The binder, an antibody Fv, covered a patch of a bacterial ABM domain-containing protein where a helical stretch runs beside β-strands and short loops. It is a largely polar surface, with acidic and basic side chains interspersed among a few hydrophobic ones.

Target sequence: MAYTYVWEYLVAPDKVGLFQRGYGPSGEWAELFRRAPGYLRTELHRDLSNPLRFLTVDYWQSRGDWEAFRARFSSEFEELDARGEKLTTRETEIGRFELAE

Starting design: VH: DVQLQESGPSLVKPSQTLSLTCSVTGDSIIWRSWSWIRKFPGNRLEYMGYVSSTGSTSYNPSLKSRISITRDTSKNQYYLDLNSVTTEDTATYYCANRRLTYWGQGTLVTVSA VL: DIVLTQSPATLSVTPGNSVSLSCRASQSIEFFLHWYQQKSHESPRLLIKATSELASGIPSRFSGSGSGTDFTLSINSVETEDFGMYFCQQSETDPKTFGGGTKLEIK

The predicted pose of the binder on its target:
């Protein structure tokens, strides 16, 4: 089953440009994900009422593919996550989803 | 909901190793980093260190020669070992996630002869 | 290590009055200063992240401000449930460090 997860971010005011470049579909996160089998795409959405609030949506062919990615690329993941933490004031997992039929 | 619970002895003799377990429910520990913090009598808090999703560790330099943080992903638990304790290690010990947004309830460990 | 100095050590207040708690860092920590509340027999609870971002479920009477080395937690119209210990914590530089705490008590 296709696997999707959604994260909410509140971004520090002076870091929005860096955040969008890193978390967007052409950014460092998507570049890392593309190294793994089963990655489909990343979307970055900005809240229309709060310009510091964003959602990321990552799409994977299966949860198993995502788990294999996390196992294989744990060090690279941790490095990007640590750098990203310096750009945000809040990071919240909204949820994990599978394709509903 | 992520929940953390500390367990272990409440009394440890000087020169022994203090060993604590944090049991995590509501999420898998394999994908996140997990911390230990302690609070001394007199309300001083000290960040002790964490274990990462790769199993790598980062320790407060003040404890580096004495501290070990490990995990067992099959049990969804992570552990604190503090070697060569003295009465100055008497504190309430907390487990928490790396960002310190989820905390265990804490466990008091007394180091006494 | 970055030293965080909280003042005052104890703050006595009548419920309904407003208070401010100070946290000063030994070097710039930009906005990476967080505030925790700890009531008797409870674990610490995040109040404010990154200087001014109110944590989920925290009442709007709490607010934070500051930058660099000088930070303030403000409580507008203190309620009886607010009494306890307040700690600041920095995450700019490892190891993470905490302030010595401010005890908020009833006057």
């Amino acid at each position: 089953m296709a696997y999707t997860y959604v994260w909410e971010y509140l971004v520090a005011p002076d870091k929005v440009g860096l955040f969008q470049r890193g978390y967007g579909p052409s950014g460092e996160w998507a570049e890392l994900f593309r190294r793994a089998p089963g990655y489909l795409r990343t979307e970055l959405h900005r809240d229309l009422s709060n310009p510091l609030r964003f959602l990321t949506v990552d799409y994977w062919q299966s949860r198993g593919d995502w788990e294999a990615f996390r196992a294989r690329f744990s060090s690279e993941f941790e490095e990007l996550d640590a750098r990203g933490e310096k750009l945000t004031t809040r990071e919240t997992e909204i949820g994990r989803f599978e394709l509903a039929e | 909901d992520v929940q953390l619970q500390e367990s272990g002895p409440s009394l440890v003799k000087p020169s022994q190793t203090l060993s604590l377990t944090c049991s995590v429910t509501g999420d898998s520990i394999i994908w996140r980093s997990w911390s230990w913090i302690r609070k001394f009598p007199g309300n001083r808090l000290e960040y002790m260190g964490y274990v990462s999703s790769t199993g790598s560790t980062s320790y407060n330099p003040s404890l580096k020669s004495r501290i070990s943080i490990t995990r067992d992903t099959s049990k969804n638990q992570y552990y604190l070992d503090l070697n060569s304790v003295t009465t100055e290690d008497t504190a309430t010990y907390y487990c928490a996630n790396r960002r310190l947004t989820y905390w265990g309830q804490g466990t008091l460990v007394t180091v006494s002869a | 290590d970055i030293v965080l100095t909280q003042s005052p050590a104890t703050l006595s207040v009548t419920p309904g009055n407003s208070v401010s708690l100070s946290c000063r860092a030994s070097q710039s920590i930009e906005f990476f200063l967080h505030w925790y509340q700890q009531k008797s027999h409870e674990s610490p609870r995040l109040l404010i992240k990154a200087t001014s971002e109110l944590a989920s479920g925290i009442p709007s009477r709490f607010s934070g401000s500051g930058s660099g080395t000088d930070f303030t937690l403000s409580i507008n119209s203190v309620e009886t449930e607010d009494f306890g210990m307040y700690f600041c914590q920095q995450s700019e530089t490892d190891p993470k460090t905490f302030g010595g705490g401010t005890k908020l008590e009833i006057k």

Structures and outcomes were computed rather than measured, so each verdict on binding is a prediction from how a modelled interface scored. Binder residues carry H: for the heavy chain or L: for the light chain, and residues without a prefix belong to the target. Numbering is sequential along each chain. A script chose the mutations and applied them to the best design so far, called the working design.

## Trial 1: L:49 and L:56

L:p.Lys49Tyr + L:p.Ser56Ala changed a framework residue and a CDR-L2 residue. Neither had assignable contacts, because the starting design could not be placed reliably on the target. The variant scored below the start and was dropped. Its placement was also uncertain, leaving no structural explanation.

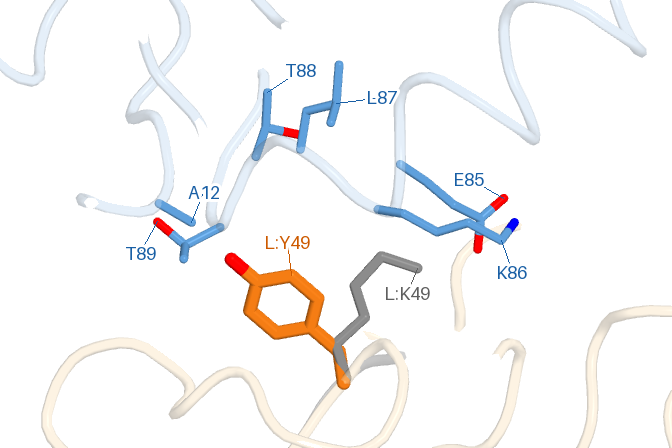
L:p.Lys49Tyr is shown with the old binder laid onto the new pose, the old side chain gray, the new one orange, and target residues including Glu85, Lys86 and Thr89 blue. The close-ups each come from a single predicted structure, whose polar contacts are dashed; a bond that most other predictions lack is treated as absent in the text.

## Trial 2: H:53 and L:92

H:p.Ser53Lys + L:p.Glu92Gln added a positive charge to CDR-H2 and removed a negative one from CDR-L3, again at positions with no known contacts. This pair also scored below the start, which remained the working design. No dependable pose emerged to show why.

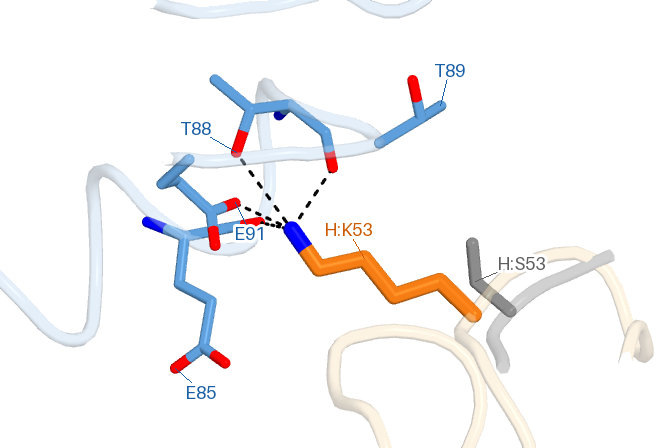
H:p.Ser53Lys is shown near Glu85, Thr88, Thr89 and Glu91, with the old binder laid onto the new pose.

## Trial 3: H:54

H:p.Thr54Ser removed a methyl group from a CDR-H2 residue whose contacts were undefined. It scored above the start and became the working design. The binder now took a credible pose, with H:Ser54 resting against Ser74. Since both side chains carry a hydroxyl, the likely difference was that the branched threonine fitted poorly so close to the target helix.

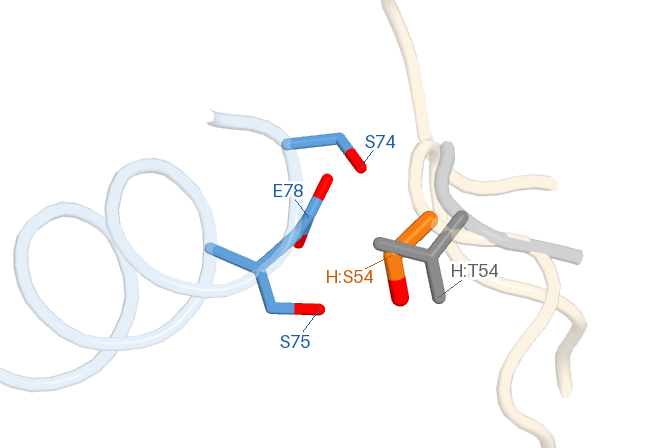
H:p.Thr54Ser is shown beside Ser74, Ser75 and Glu78.

## Trial 4: H:53 and H:99

H:p.Ser53Phe + H:p.Arg99Met made two polar residues hydrophobic. H:Ser53 had hydrogen-bonded to Glu78 through both side chain and backbone, while H:Arg99 in CDR-H3 lay against Glu91 in a salt bridge. The result scored far below the working design and was discarded. It no longer docked convincingly, plausibly because neither replacement could offer a glutamate a polar side chain, although their separate costs were unknown.

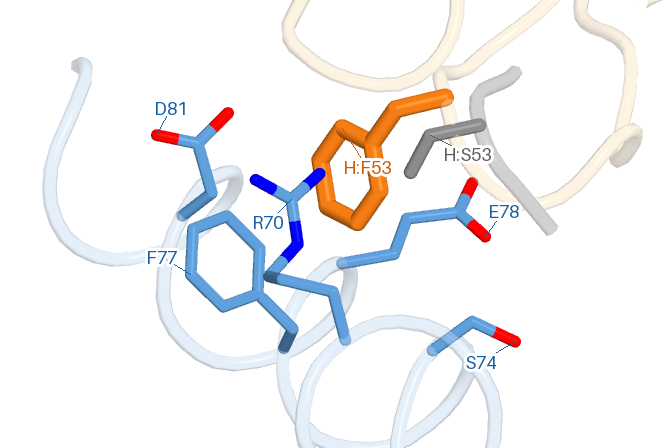
H:p.Ser53Phe is shown among Arg70, Ser74, Phe77, Glu78 and Asp81.

## Trial 5: H:54, L:91 and L:92

H:p.Ser54Thr + L:p.Ser91Thr + L:p.Glu92Lys altered both chains. H:Ser54 had touched Ser74, L:Ser91 had grazed Lys86, and L:Glu92 had held that lysine by a salt bridge and a backbone hydrogen bond. Scoring far below the working design, the variant was set aside. Its pose was unreliable. Restoring threonine probably undid the gain of trial 3, and a lysine facing Lys86 may have added repulsion.

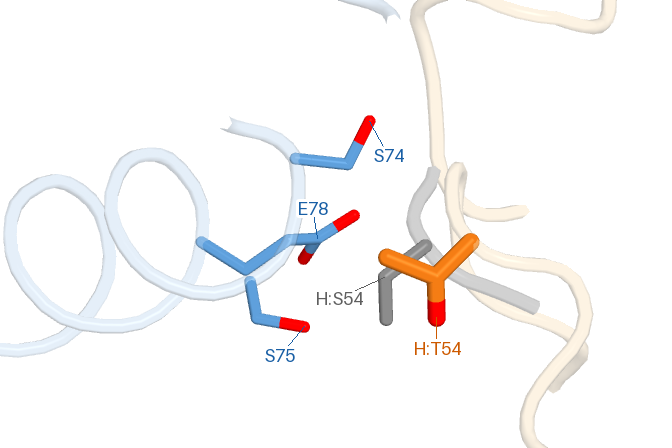
H:p.Ser54Thr appears with Ser74, Ser75 and Glu78.

## Trial 6: H:32, H:99 and L:53

H:p.Arg32Asn + H:p.Arg99Lys + L:p.Glu53Ser replaced three charged residues. H:Arg32 in CDR-H1 had paired with Glu93 but sat near the like charge of Arg96. H:Arg99 had paired with Glu91, and L:Glu53 in CDR-L2 had lain against Leu10 and Arg90, forming a salt bridge with the latter. The combination scored above the working design, and all three mutations were carried forward.

H:Lys99 now rested on Glu85 and bridged it as well as Glu91. H:Asn32 made no lasting contact, and L:Ser53 only brushed Leu10, Thr89 and Arg90. Less repulsion near Arg96 and a better-placed positive charge may have outweighed the lost salt bridges, but no mutation was tested alone.

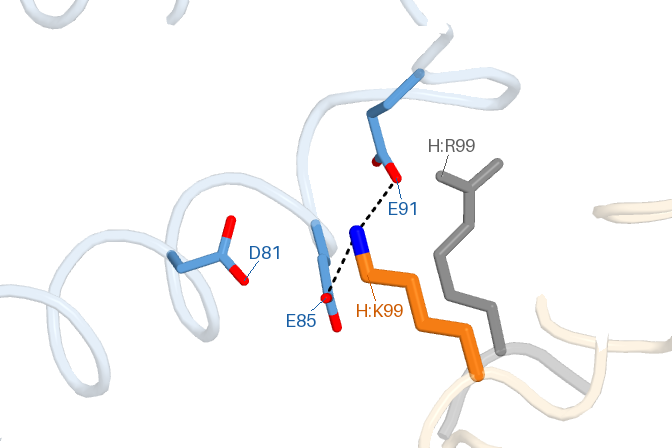
H:p.Arg99Lys is shown with Asp81, Glu85 and Glu91.

## Trial 7: L:50 and L:53

L:p.Ala50Pro + L:p.Ser53Thr modified CDR-L2, where L:Ala50 sat against Thr89 and L:Ser53 lightly touched Leu10, Thr89 and Arg90. The pair scored below the working design and was not kept. Proline still met Thr89, threonine grazed only that residue, and H:Lys99 gained a salt bridge with Asp81. These contacts did not clearly explain the decline, though proline may have strained the loop.

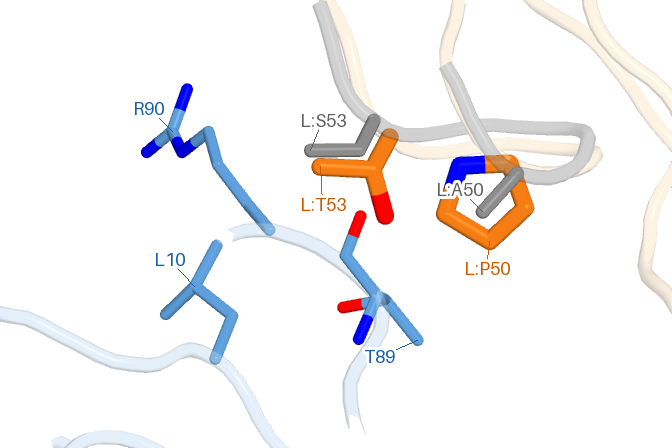
L:p.Ala50Pro + L:p.Ser53Thr is shown beside Leu10, Thr89 and Arg90.

## Trial 8: H:27 and H:54

H:p.Asp27His + H:p.Ser54Glu replaced a CDR-H1 aspartate that paired with Arg96 and a serine that touched Ser74 and made a backbone hydrogen bond to Glu78. This variant scored far below the working design and went no further. The binder could not be placed with confidence. Histidine would forfeit the charge pairing, while glutamate would bring bulk and negative charge close to Glu78; either could have contributed.

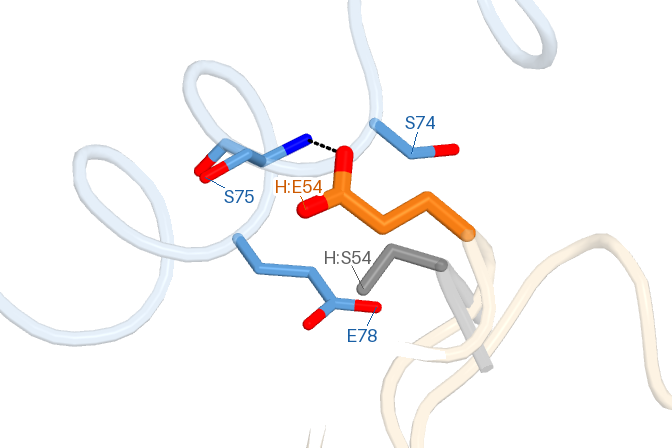
H:p.Ser54Glu appears near Ser74, Ser75 and Glu78.

## Trial 9: H:30 and L:92

H:p.Ile30Ser + L:p.Glu92Asp shortened two side chains. H:Ile30 in CDR-H1 had no consistent target contact, whereas L:Glu92 had a salt bridge and a backbone hydrogen bond with Lys86. Together they scored above the working design, and both were adopted. H:Ser30 also stayed clear of the target, and L:Asp92 kept only the backbone bond. The contacts did not account for the gain, but the salt bridge was evidently dispensable in this combination.

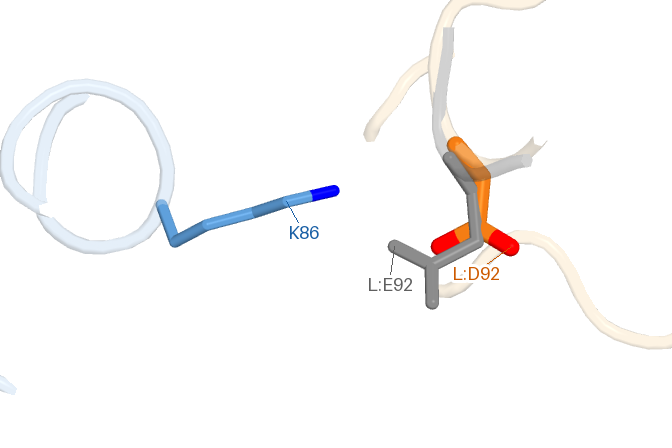
L:p.Glu92Asp is shown with Lys86.

## Trial 10: H:31 and H:52

H:p.Trp31Tyr + H:p.Ser52His changed residues facing the target's helical region. H:Trp31 had lain across Trp66, Glu67 and Arg70, with a backbone hydrogen bond to Arg70, and H:Ser52 had hydrogen-bonded to Glu78. The working design stayed in place, as the variant scored far below it. No trustworthy pose remained. Tyrosine may have covered the patch less well than the broad indole, or histidine may have crowded Glu78.

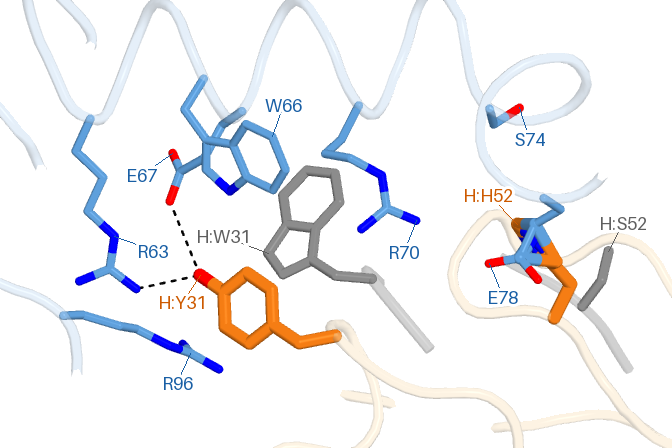
H:p.Trp31Tyr + H:p.Ser52His is shown with target residues including Trp66, Glu67, Arg70 and Glu78.

## Trial 11: H:53

H:p.Ser53Ala removed the hydroxyl from a serine that bonded to Glu78 through side chain and backbone. It scored below the working design, so serine stayed. Alanine preserved only the backbone bond. As a single mutation, it gave good grounds to infer that the hydroxyl's bond to the carboxylate was useful.

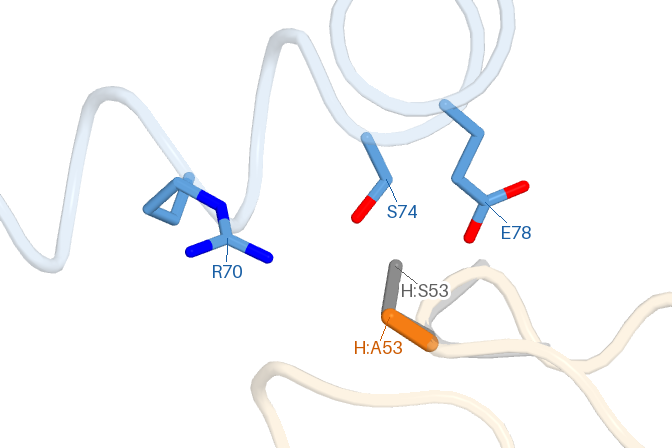
H:p.Ser53Ala is shown beside Arg70, Ser74 and Glu78.

## Trial 12: H:53 and L:92

H:p.Ser53His + L:p.Asp92Asn replaced the same partner of Glu78, along with the aspartate that made a backbone hydrogen bond to Lys86. The pair scored below the working design and was dropped. Histidine pressed against Ser74, Phe77 and Glu78 without hydrogen bonding, and asparagine only skimmed Lys86. Added packing apparently did not make up for the polar contacts lost at the two sites.

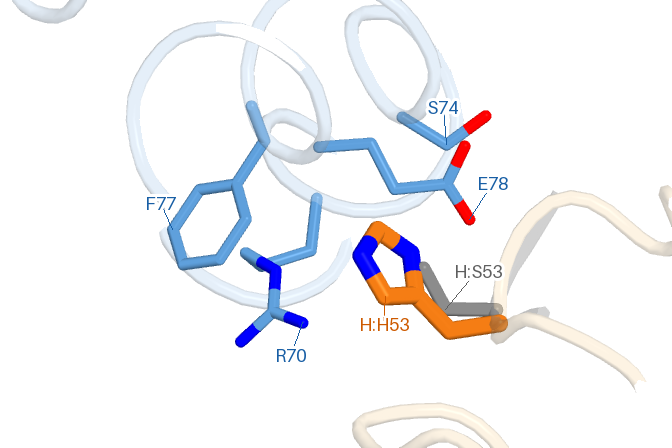
H:p.Ser53His appears among Arg70, Ser74, Phe77 and Glu78.

## Trial 13: H:33 and H:52

H:p.Ser33Gly + H:p.Ser52Thr changed two neighbours of Glu78. H:Ser33 in CDR-H1 had touched it faintly, and H:Ser52 had hydrogen-bonded to it. The variant scored above the working design and replaced it.

Glycine made no persistent contact, threonine nestled against Glu78 in place of the hydrogen bond, and the unchanged H:Ser53 gained a hydrogen bond to Arg70. Removing bulk from one loop and adding it to the next may have seated CDR-H2 better, although the credit could not be divided.

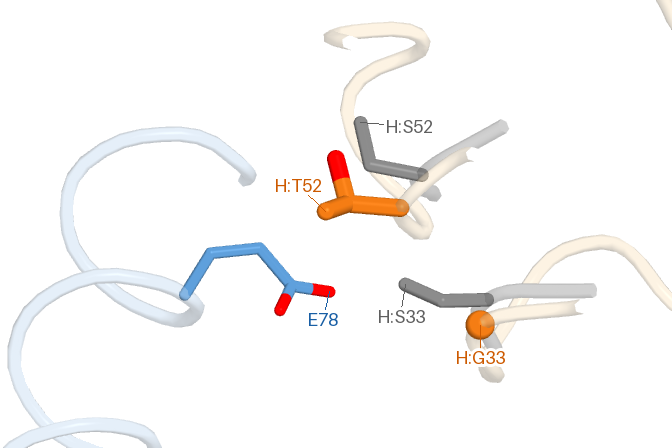
H:p.Ser33Gly + H:p.Ser52Thr is shown with Glu78.

## Trial 14: H:53

H:p.Ser53Ala was tried again, now that the serine bonded to Arg70 as well as Glu78. This time it scored far below the working design and was again rejected. Alanine kept just the backbone bond to Glu78. H:Thr52 exchanged its packing on Glu78 for a hydrogen bond, and H:Ser54 also bonded to that glutamate. The larger penalty than in trial 11 suggested that the hydroxyl mattered more once it linked Arg70 and Glu78, and that neighbouring bonds were a poor substitute.

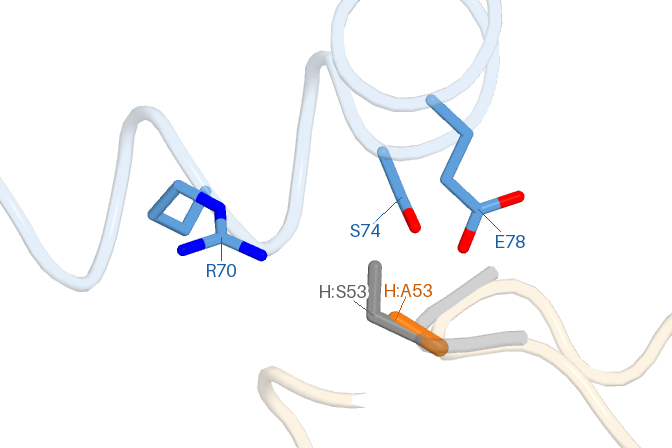
H:p.Ser53Ala appears with Arg70, Ser74 and Glu78.

## Trial 15: H:52

H:p.Thr52Ala trimmed the threonine that rested against Glu78. The mutant scored below the working design, and threonine was retained. Alanine scarcely reached Glu78, and H:Ser53 lost its bond to Arg70. Threonine therefore seemed both to supply contact and to help position its neighbour, consistent with the absence of the Arg70 bond when H:52 was serine.

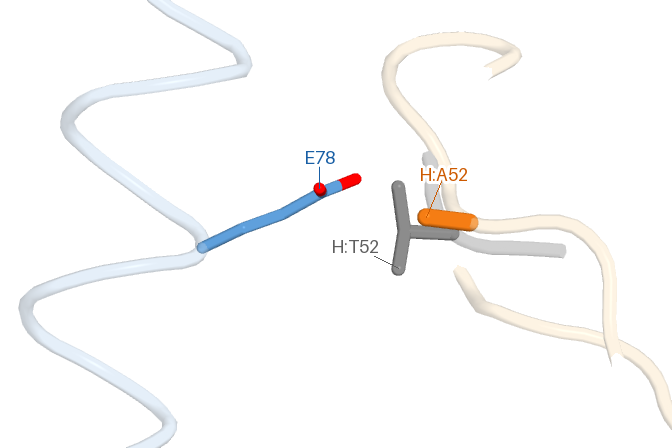
H:p.Thr52Ala is shown beside Glu78.

## Trial 16: H:52, H:53 and L:32

H:p.Thr52Ala + H:p.Ser53Ala + L:p.Phe32Leu combined both alanines with a CDR-L1 mutation. H:Thr52 had lain against Glu78, H:Ser53 had bonded to Arg70 and Glu78, and L:Phe32 had leaned on Lys86. The combination scored below the working design and was not adopted.

H:Ala52 lost steady contact, H:Ala53 touched Ser74 instead, and leucine still met Lys86. Salt bridges appeared from H:Arg98 to Glu78, H:Lys99 to Asp81 and L:Glu30 to Lys15. Those from H:Asp27 to Arg96 and H:Lys99 to Glu91 vanished, as did the contact between H:Ser54 and Ser74. Such scattered changes suggested that the binder had shifted as CDR-H2 released Glu78.

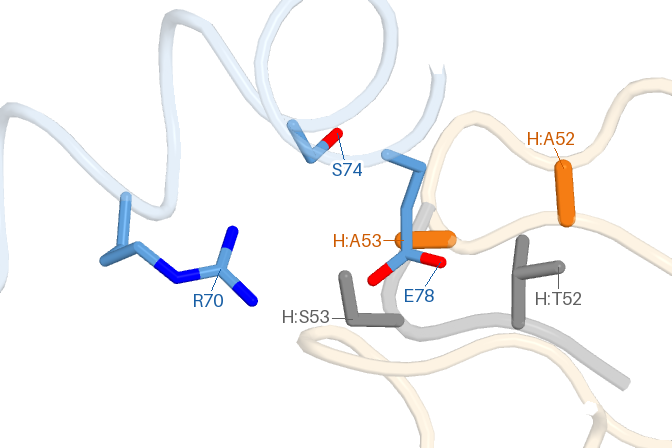
H:p.Thr52Ala + H:p.Ser53Ala is shown near Arg70, Ser74 and Glu78.

## Trial 17: H:52 and H:53

H:p.Thr52Ala + H:p.Ser53Ala replaced the same partners of Glu78 and Arg70 while leaving L:Phe32 intact. It scored far below the working design and was discarded. H:Ala52 hardly touched Glu78, H:Ala53 kept only its backbone bond, and H:Ser54 gained hydrogen bonds to Glu78. As in trial 14, these apparently could not replace the H:Ser53 hydroxyl. The milder decline in trial 16 suggested that L:Leu32 softened the loss in this background, but leucine was never tested alone.

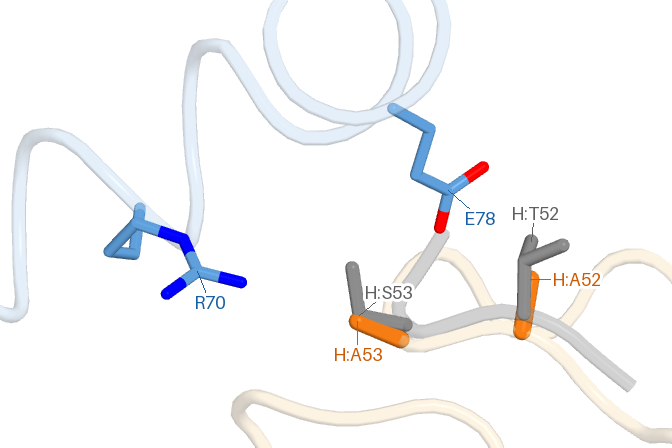
H:p.Thr52Ala + H:p.Ser53Ala appears with Arg70 and Glu78.

## What the predictions favored

The best design came from trial 13 and scored far above the start, with a moderately confident predicted interface. It carried H:p.Ile30Ser + H:p.Arg32Asn + H:p.Ser33Gly + H:p.Ser52Thr + H:p.Thr54Ser + H:p.Arg99Lys + L:p.Glu53Ser + L:p.Glu92Asp.

Final design: VH: DVQLQESGPSLVKPSQTLSLTCSVTGDSISWNGWSWIRKFPGNRLEYMGYVTSSGSTSYNPSLKSRISITRDTSKNQYYLDLNSVTTEDTATYYCANRKLTYWGQGTLVTVSA VL: DIVLTQSPATLSVTPGNSVSLSCRASQSIEFFLHWYQQKSHESPRLLIKATSSLASGIPSRFSGSGSGTDFTLSINSVETEDFGMYFCQQSDTDPKTFGGGTKLEIK

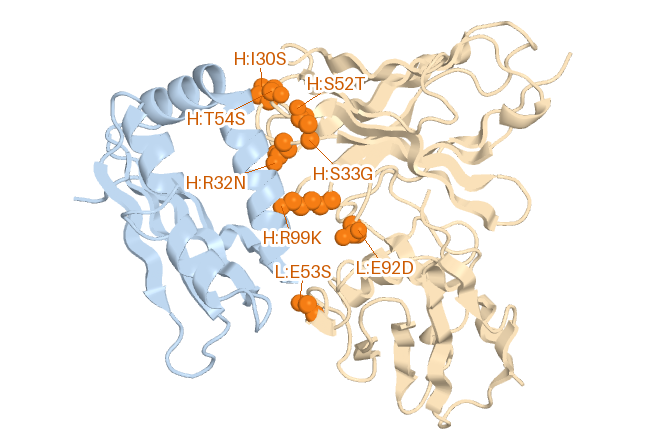
The whole final complex is shown with the target pale blue, the binder pale orange, and side chains that differ from the start as orange spheres.

The predictions most clearly favored small hydroxyl-bearing side chains in CDR-H2, where single mutations supported each choice: threonine at H:52 against Glu78, serine at H:53 linking Arg70 and Glu78, and serine at H:54 against Ser74.

Around that core, the favored design matched the target's charges. H:Arg98 paired with Asp81 and Glu85, H:Lys99 with Glu85 and Glu91, and H:Asp27 with Arg96. Nonpolar side chains supplied packing, with H:Trp31 across Trp66, Glu67 and Arg70, L:Phe31 on Ala12 and Thr89, L:Phe32 on Lys86, and the small L:Ala50 on Thr89. Backbone hydrogen bonds joined L:Leu54 to Arg90 and L:Asp92 to Lys86. These preferences were less certain, since they rested on modelled contacts and combined mutations.

The predictions argued against alanine at H:52 or H:53 and threonine at H:54. On the weaker evidence of combined mutations, they also disfavored bulky or charged residues at H:52 through H:54, proline at L:50, replacing H:Trp31, and giving up the negative charge at H:27 or L:92 or the positive charge at H:99.